The target was a YkgJ family cysteine cluster protein from Nostocales.

Target sequence: MKTPINSINSSLANACQLTQASCCKAGLLFLPEQEYQAIVQWLAGNSASELSEFESRCVKYDGFYLYNQKDNCQFLTETNLCRLHPEGVKPSECFWWPVHIYGTEPENLELCVATKCCTACEYIDANSCLLDDITKRAHELGCDVICRFRKVYSGSYEKRFLRKL

Starting sequence of the 87-residue minibinder: SIENMEKLKRLIRELIRLTKESDKKGEIPHEDAEALVKASKEFLKEPTHEGHYILFEHLHNVELSPDVEAILTRVLALYAFIEKHSQ

In silico complex, binder last:
Amino acid sequence: MKTPINSINSSLANACQLTQASCCKAGLLFLPEQEYQAIVQWLAGNSASELSEFESRCVKYDGFYLYNQKDNCQFLTETNLCRLHPEGVKPSECFWWPVHIYGTEPENLELCVATKCCTACEYIDANSCLLDDITKRAHELGCDVICRFRKVYSGSYEKRFLRKL
Amino acid sequence: SIENMEKLKRLIRELIRLTKESDKKGEIPHEDAEALVKASKEFLKEPTHEGHYILFEHLHNVELSPDVEAILTRVLALYAFIEKHSQ
Repeated sequence: MKTPINSINSSLANACQLTQASCCKAGLLFLPEQEYQAIVQWLAGNSASELSEFESRCVKYDGFYLYNQKDNCQFLTETNLCRLHPEGVKPSECFWWPVHIYGTEPENLELCVATKCCTACEYIDANSCLLDDITKRAHELGCDVICRFRKVYSGSYEKRFLRKL
Repeated sequence: SIENMEKLKRLIRELIRLTKESDKKGEIPHEDAEALVKASKEFLKEPTHEGHYILFEHLHNVELSPDVEAILTRVLALYAFIEKHSQ
């Protein structure tokens, strides 16, 4: 019998569909070492050709990996869902989408959402209980790791504060 | 945003400067430095999806000095941010 955790995971997957998986269609994804290795191990057990493609899209930098999502993430399905989600290897940045975590110091990180994306804002407003799960996941990853990502990923946009991490 | 694009162009100019300095110091092969400078100048002129991928390949395939690797990574990350948030 499915647990409440499956219900929560289904709610986060719905954010991807509602935003039409915009986070997966362009850009770079930052992968902590452990999350990169989890994907590699899963692919090695399933498809050598997909593993080769994944590695060709990755470059190591400063103890983590940058994954190139050019012309869509290889794990994006036609229904705008992620193939990694049910396997339990979905990266943290993808897990908490459309929430973003910002700050310059580990003790001052904040959960935010972009104000220009009405769909994301409406989703978070309707599902604010998910912020506890995102907060838990972010602490498991580590605030120092998140700050290291933020030093590289320096773009700015109009954002709405949701909570302190 | 205009602010992000202005920042991107400033970072690309710094990438070009640091790549030329690294070339003079012999820290990267001259041919790789020339190719990176040329690609960076084209990207500065008009940042595009294709130009971003070309620069990514330099980060992937060339052993760059630490300073050049860092600034190129920042350029790539900022453009990816702009592209993701302009759609």

All the structures and binding outcomes that follow were predicted by computer, not measured.

The first variant carried Ala80→Ser in the binder's helix 4, where alanine had rested against the target's strand residues Gly27 and Leu28. The modelled interaction got much stronger, and this design became the parent, the base for further swaps. Serine kept both contacts and hydrogen-bonded to the Leu28 backbone, as the binder's Lys84 now did too. A small hydroxyl probably suited this spot because it could satisfy an exposed backbone group without crowding the strand.

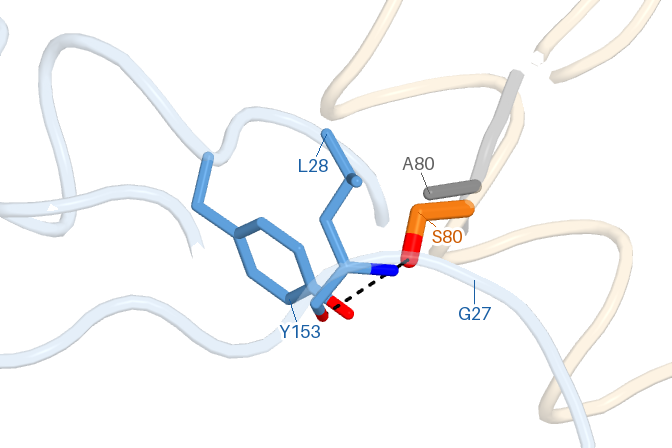
Ala80→Ser, with the old side chain in gray, the new one in orange, and target residues Gly27, Leu28 and Tyr153 in blue. Dashes in these pictures mark polar contacts in a single prediction; a bond that most other predictions lack is treated as absent in the text.

Over in helix 3, His60→Phe replaced a histidine that had hydrogen-bonded to the backbone of the target's Cys58 and leaned on Val59. This made the modelled interaction far weaker, so histidine stayed. Phenylalanine touched target residues Ser56 and Val59, but its ring had no way to make the hydrogen bond, which likely accounted for some of the loss.

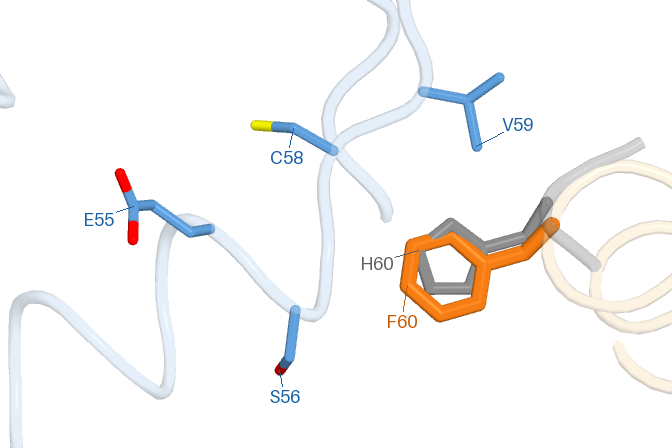
His60→Phe beside target residues Glu55, Ser56, Cys58 and Val59.

Thr73→Val changed a helix 4 residue that had sat against the target's Tyr61. The modelled interaction strengthened, and valine was carried forward. It reached the target's Phe30 and Leu66 as well as Tyr61. Valine is about the size of threonine, with a methyl in place of the hydroxyl, so it plausibly matched this hydrophobic patch better.

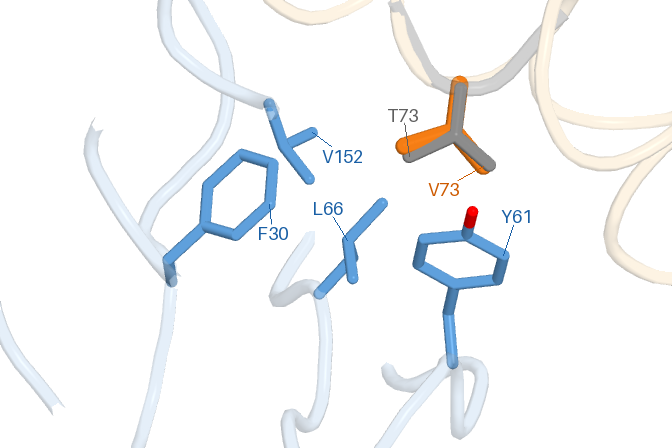
Thr73→Val among the target's Phe30, Tyr61, Leu66 and Val152.

Further along helix 4 came Phe81→Thr. The phenylalanine had nestled against a target loop, touching Tyr153, Gly155, Ser156 and Tyr157. The result was a weaker modelled interaction, and the parent was kept. Threonine only grazed Tyr153, apparently too short to fill the space left by the ring. The binder's Asn4 gained contacts with the same loop, but these did not make up the difference.

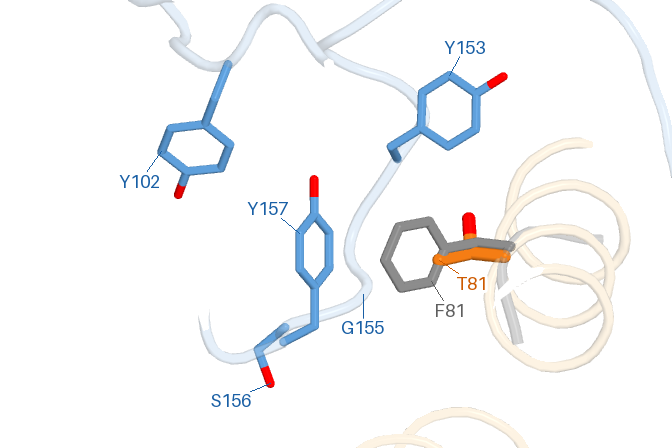
Phe81→Thr with target residues Tyr102, Tyr153, Gly155, Ser156 and Tyr157.

The next variant had His52→Phe in helix 3, where histidine had lain over the target's Gly27 and Leu28. Here the modelled interaction grew stronger, and Phe52 joined Ser80 and Val73 in the parent. Phenylalanine covered the same residues, so the gain may have come from setting a wholly nonpolar ring against leucine. Unlike the binder's His60, this histidine had no hydrogen bond to the target to give up.

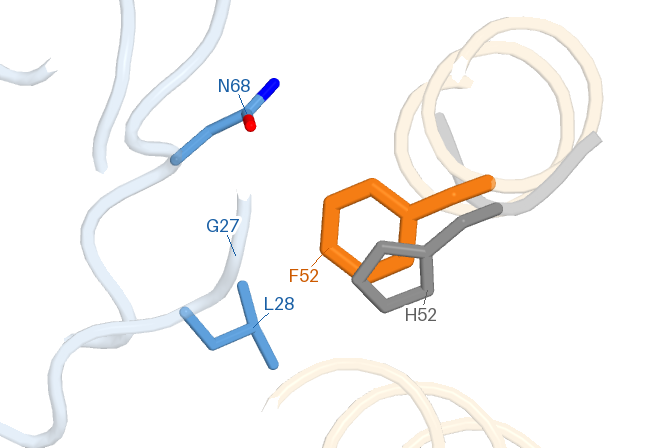
His52→Phe next to the target's Gly27, Leu28 and Asn68.

In helix 1, Asn4→Asp altered a residue that had hydrogen-bonded to the backbone of the target's Ser156. The modelled interaction weakened, and the swap was dropped. Aspartate merely brushed Gly155 and Ser156 on the target. Asparagine's amide can donate a hydrogen bond and a charged carboxylate cannot, which suggested that this loop needed a donor.

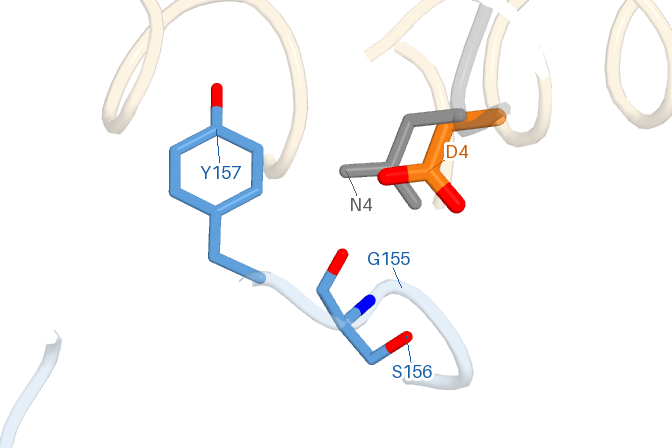
Asn4→Asp near target residues Gly155, Ser156 and Tyr157.

Phe81→Thr then came up again, now in the parent containing Phe52. As before, the ring at position 81 had contacted the target's Tyr153, Gly155, Ser156 and Tyr157. The modelled interaction came out weaker in this background too, and Phe81 remained. Threonine held on to Tyr157 alone, supporting the idea that it took a large side chain to span the loop.

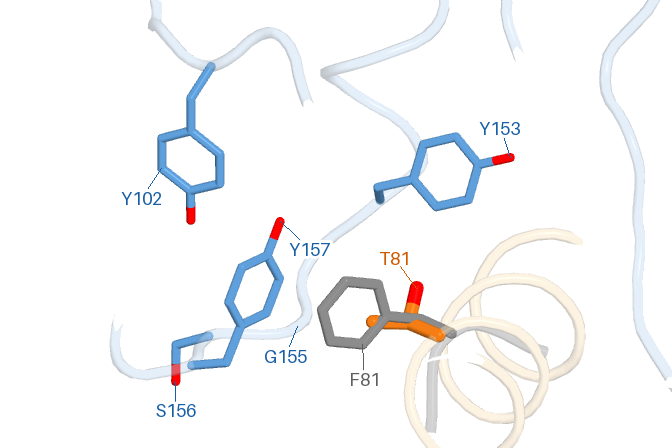
Phe81→Thr in the Phe52 parent, with the target's Tyr102, Tyr153, Gly155, Ser156 and Tyr157.

Near the end of helix 4, His85→Trp enlarged a residue that had touched the target's Trp97, His100 and Tyr157. This variant gave a weaker modelled interaction and was set aside. Tryptophan retained those neighbours, reached the target's Ala114 and Cys117, and hydrogen-bonded to His100. The contacts therefore did not explain the result, and a broader footprint was no guarantee of improvement.

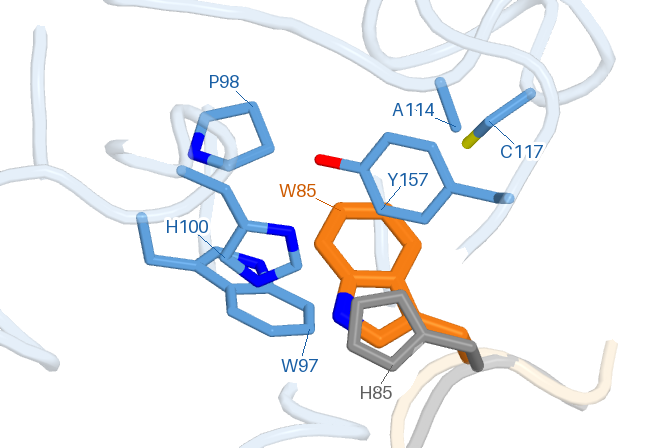
His85→Trp amid target residues Trp97, Pro98, His100, Ala114, Cys117 and Tyr157.

With Ala77→Val, the change fell in the middle of helix 4, where alanine had faced the target's Phe30 and Tyr153. The modelled interaction lost strength, so alanine was retained. Valine touched both rings and also the target's Val152, while the binder's Lys7 lost its hydrogen bond to the target's Ser154. A branched side chain, bulkier and less suited to a helix, may have disturbed a close fit.

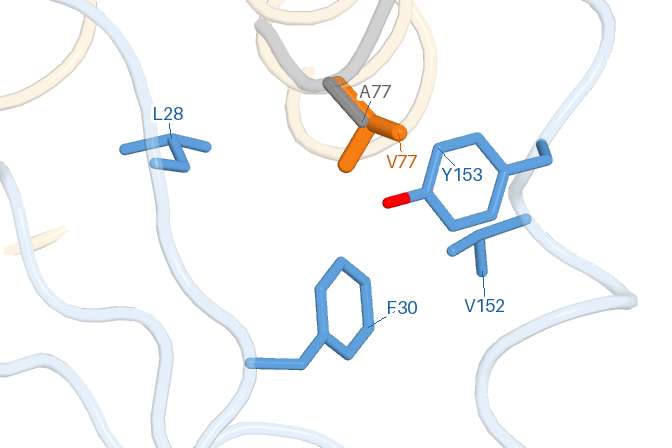
Ala77→Val with the target's Leu28, Phe30, Val152 and Tyr153.

Back in helix 3, Phe56→His exchanged a ring that had lain across the target's strand residues Leu28, Val59 and Asn68. The modelled interaction became much weaker, and the parent stood. Histidine still met Leu28 and Asn68, but the Val59 contact disappeared and the binder shifted on the target. The smaller, more polar ring was probably a poor cover for this largely hydrophobic surface.

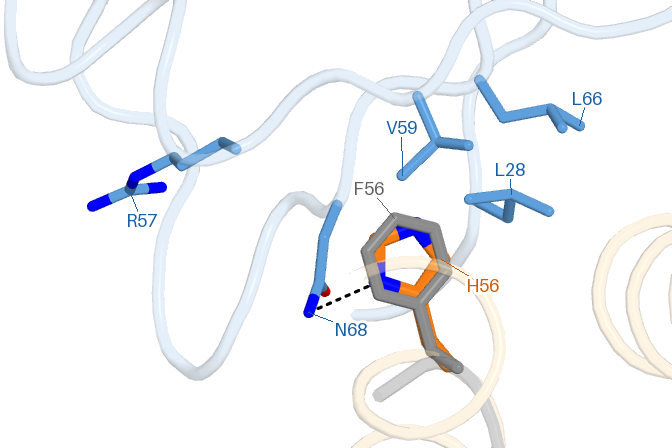
Phe56→His alongside target residues Leu28, Arg57, Val59, Leu66 and Asn68.

Phe56→Pro replaced the same phenylalanine, the neighbour of the target's Leu28, Val59 and Asn68. Strength fell sharply in the modelled interaction, and proline was not kept. The binder could no longer be placed reliably, so there were no new contacts to interpret. Proline removed the aromatic surface and, lacking a backbone NH, may also have distorted helix 3.

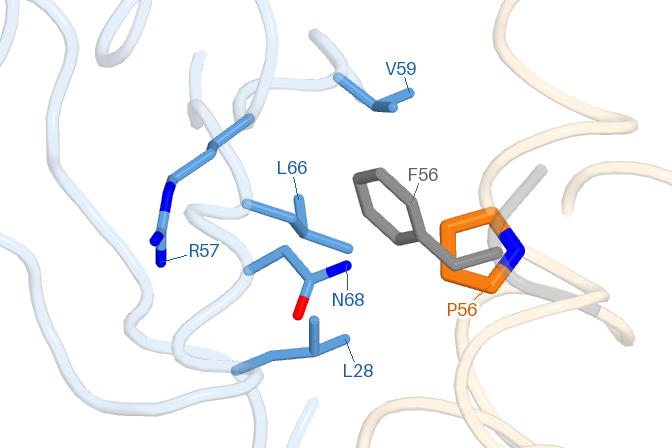
Phe56→Pro, shown with the target's Leu28, Arg57, Val59, Leu66 and Asn68.

Early in helix 4, Glu69→Asp changed a glutamate that had run alongside the target's Tyr61. The modelled interaction was weaker than the parent's, and glutamate stayed. Aspartate scarcely reached the tyrosine. Since the charge was the same, the likely cause was the missing methylene, which had given glutamate both its reach and its greater preference for helices.

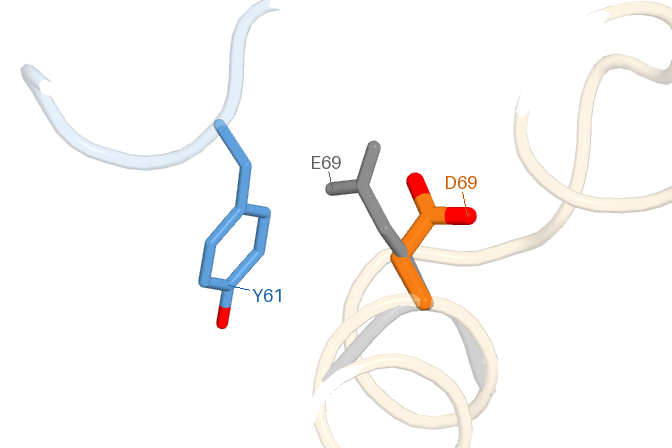
Glu69→Asp and the target's Tyr61.

Another variant at position 56, Phe56→Glu, put an acidic side chain where the ring had met the target's Leu28, Val59 and Asn68. A far weaker modelled interaction followed, leaving the parent in place. The prediction offered no dependable arrangement of the complex. Burying a charge against leucine and valine would be costly, and together with histidine and proline, this pointed to a need for a large nonpolar side chain.

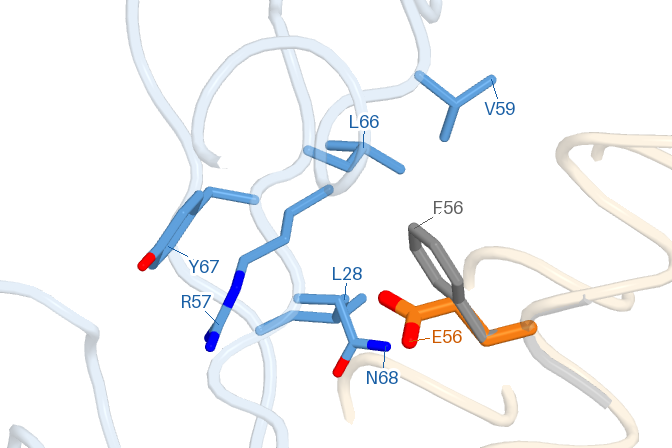
Phe56→Glu laid onto the parent's pose, with target residues Leu28, Arg57, Val59, Leu66, Tyr67 and Asn68.

Ser80→Leu revisited the helix 4 serine that had touched the target's Gly27 and Leu28 and bonded to the Leu28 backbone. The swap greatly weakened the modelled interaction and was discarded. Leucine contacted the target's Ala26, Leu28 and Tyr153, but neither it nor the binder's Lys84 hydrogen-bonded to Leu28. Alanine had lacked the hydroxyl, and leucine added bulk as well, so the site seemed to favor something both small and polar.

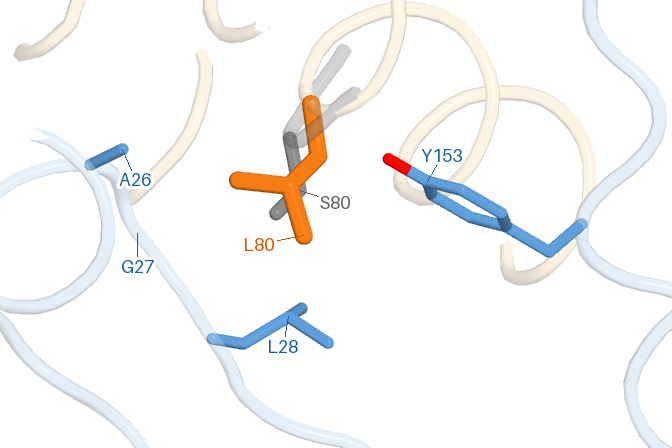
Ser80→Leu beside the target's Ala26, Gly27, Leu28 and Tyr153.

A turn further along, Glu83→Ile replaced a glutamate that had only skimmed the target's Ala26. The modelled interaction was essentially unchanged, and the parent kept glutamate. Isoleucine settled more fully against Ala26, but this position probably lay too near the edge of the interface for that to matter.

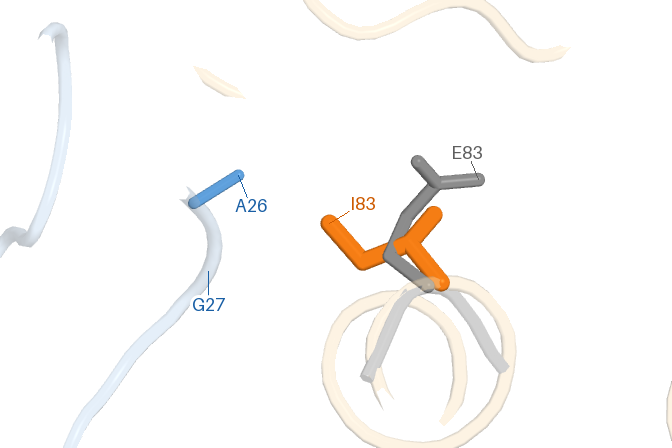
Glu83→Ile near target residues Ala26 and Gly27.

Tyr53→Trp involved a helix 3 tyrosine that had rested on the target's Lys70 and hydrogen-bonded to the backbone of Asp71. The strength of the modelled interaction held about level, so tyrosine remained. Tryptophan lay against both of those loop residues without the hydrogen bond. Its broader ring may have roughly repaid the loss.

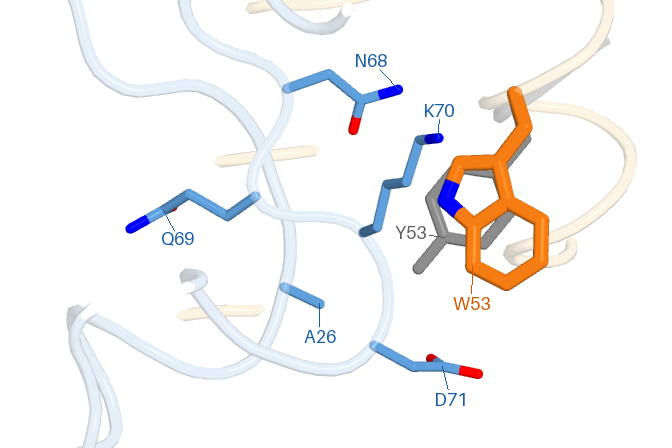
Tyr53→Trp with the target's Ala26, Asn68, Gln69, Lys70 and Asp71.

In helix 4, Lys84→Leu exchanged a lysine that had touched the target's Cys23 and formed hydrogen bonds with Gln69 and the Leu28 backbone. The modelled interaction got weaker, and the swap went no further. Leucine kept Cys23 and picked up the target's Trp97, but the added hydrophobic contact apparently could not replace the bonds made by lysine's amino group.

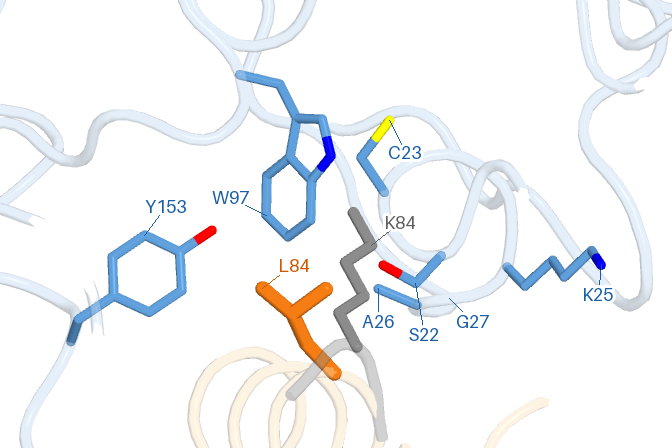
Lys84→Leu among target residues Ser22, Cys23, Lys25, Ala26, Gly27, Trp97 and Tyr153.

Arg13→Lys fell in helix 1, on an arginine that had made no lasting contact with the target. It left the modelled interaction much as it was, and the parent was retained. Lysine made no stable contact either, so trading one positive residue for another here presumably changed little at the interface.

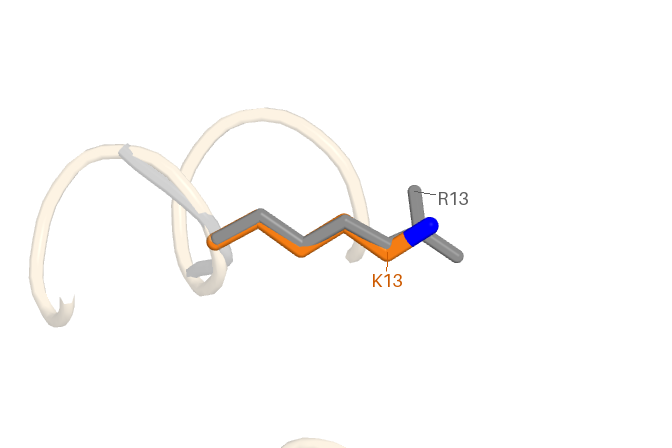
Arg13→Lys, with no target residue close enough to be drawn.

The best design overall was therefore His52→Phe/Thr73→Val/Ala80→Ser. Its modelled interaction was much stronger than that of the starting design, and its interface was predicted with confidence.

Its sequence was: SIENMEKLKRLIRELIRLTKESDKKGEIPHEDAEALVKASKEFLKEPTHEGFYILFEHLHNVELSPDVEAILVRVLALYSFIEKHSQ

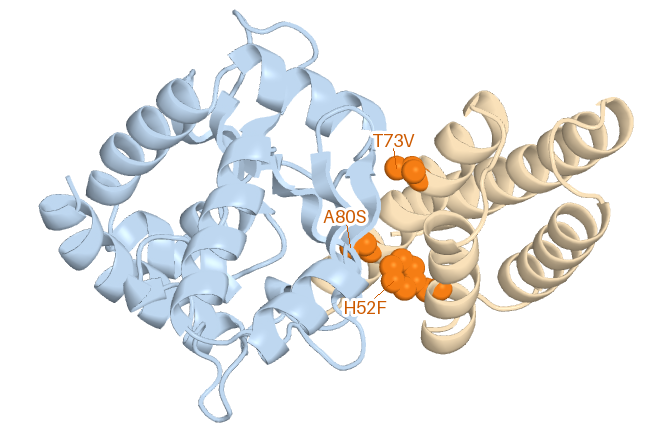
The whole final complex, with the target in pale blue, the binder in pale orange, and the side chains of His52→Phe/Thr73→Val/Ala80→Ser as orange spheres.

So what did this target want from a binder? The predictions favored nonpolar cover for its strands, supplied by helices 3 and 4. That meant phenylalanine at binder position 56 over the target's Leu28 and Val59, another at 52 over Gly27 and Leu28, and valine at 73 against Tyr61 and Leu66. They also favored a large ring at binder position 81, along the target loop from Tyr153 to Tyr157.

Around that packing, the predictions preferred side chains able to hydrogen-bond to the target's backbone. The binder's Ser80 and Lys84 bonded to the target's Leu28, His60 to its Cys58, and Asn4 to its Ser156. Size seemed to matter too, with little alanine preferred at binder position 77 and the longer glutamate at 69. Positions 13, 53 and 83 each tolerated the one alternative tried.

The changes to avoid, on these predictions, were above all histidine, glutamate or proline at 56, a bulky hydrophobic residue at 80, and phenylalanine at 60. Smaller penalties came from shortening 69 or 81, enlarging 77 or 85, and removing the hydrogen-bond donor at 4 or 84. Added hydrophobic character was favored where it met a nonpolar patch with little change in size, and never where the new side chain itself gave up a hydrogen bond to the target's backbone.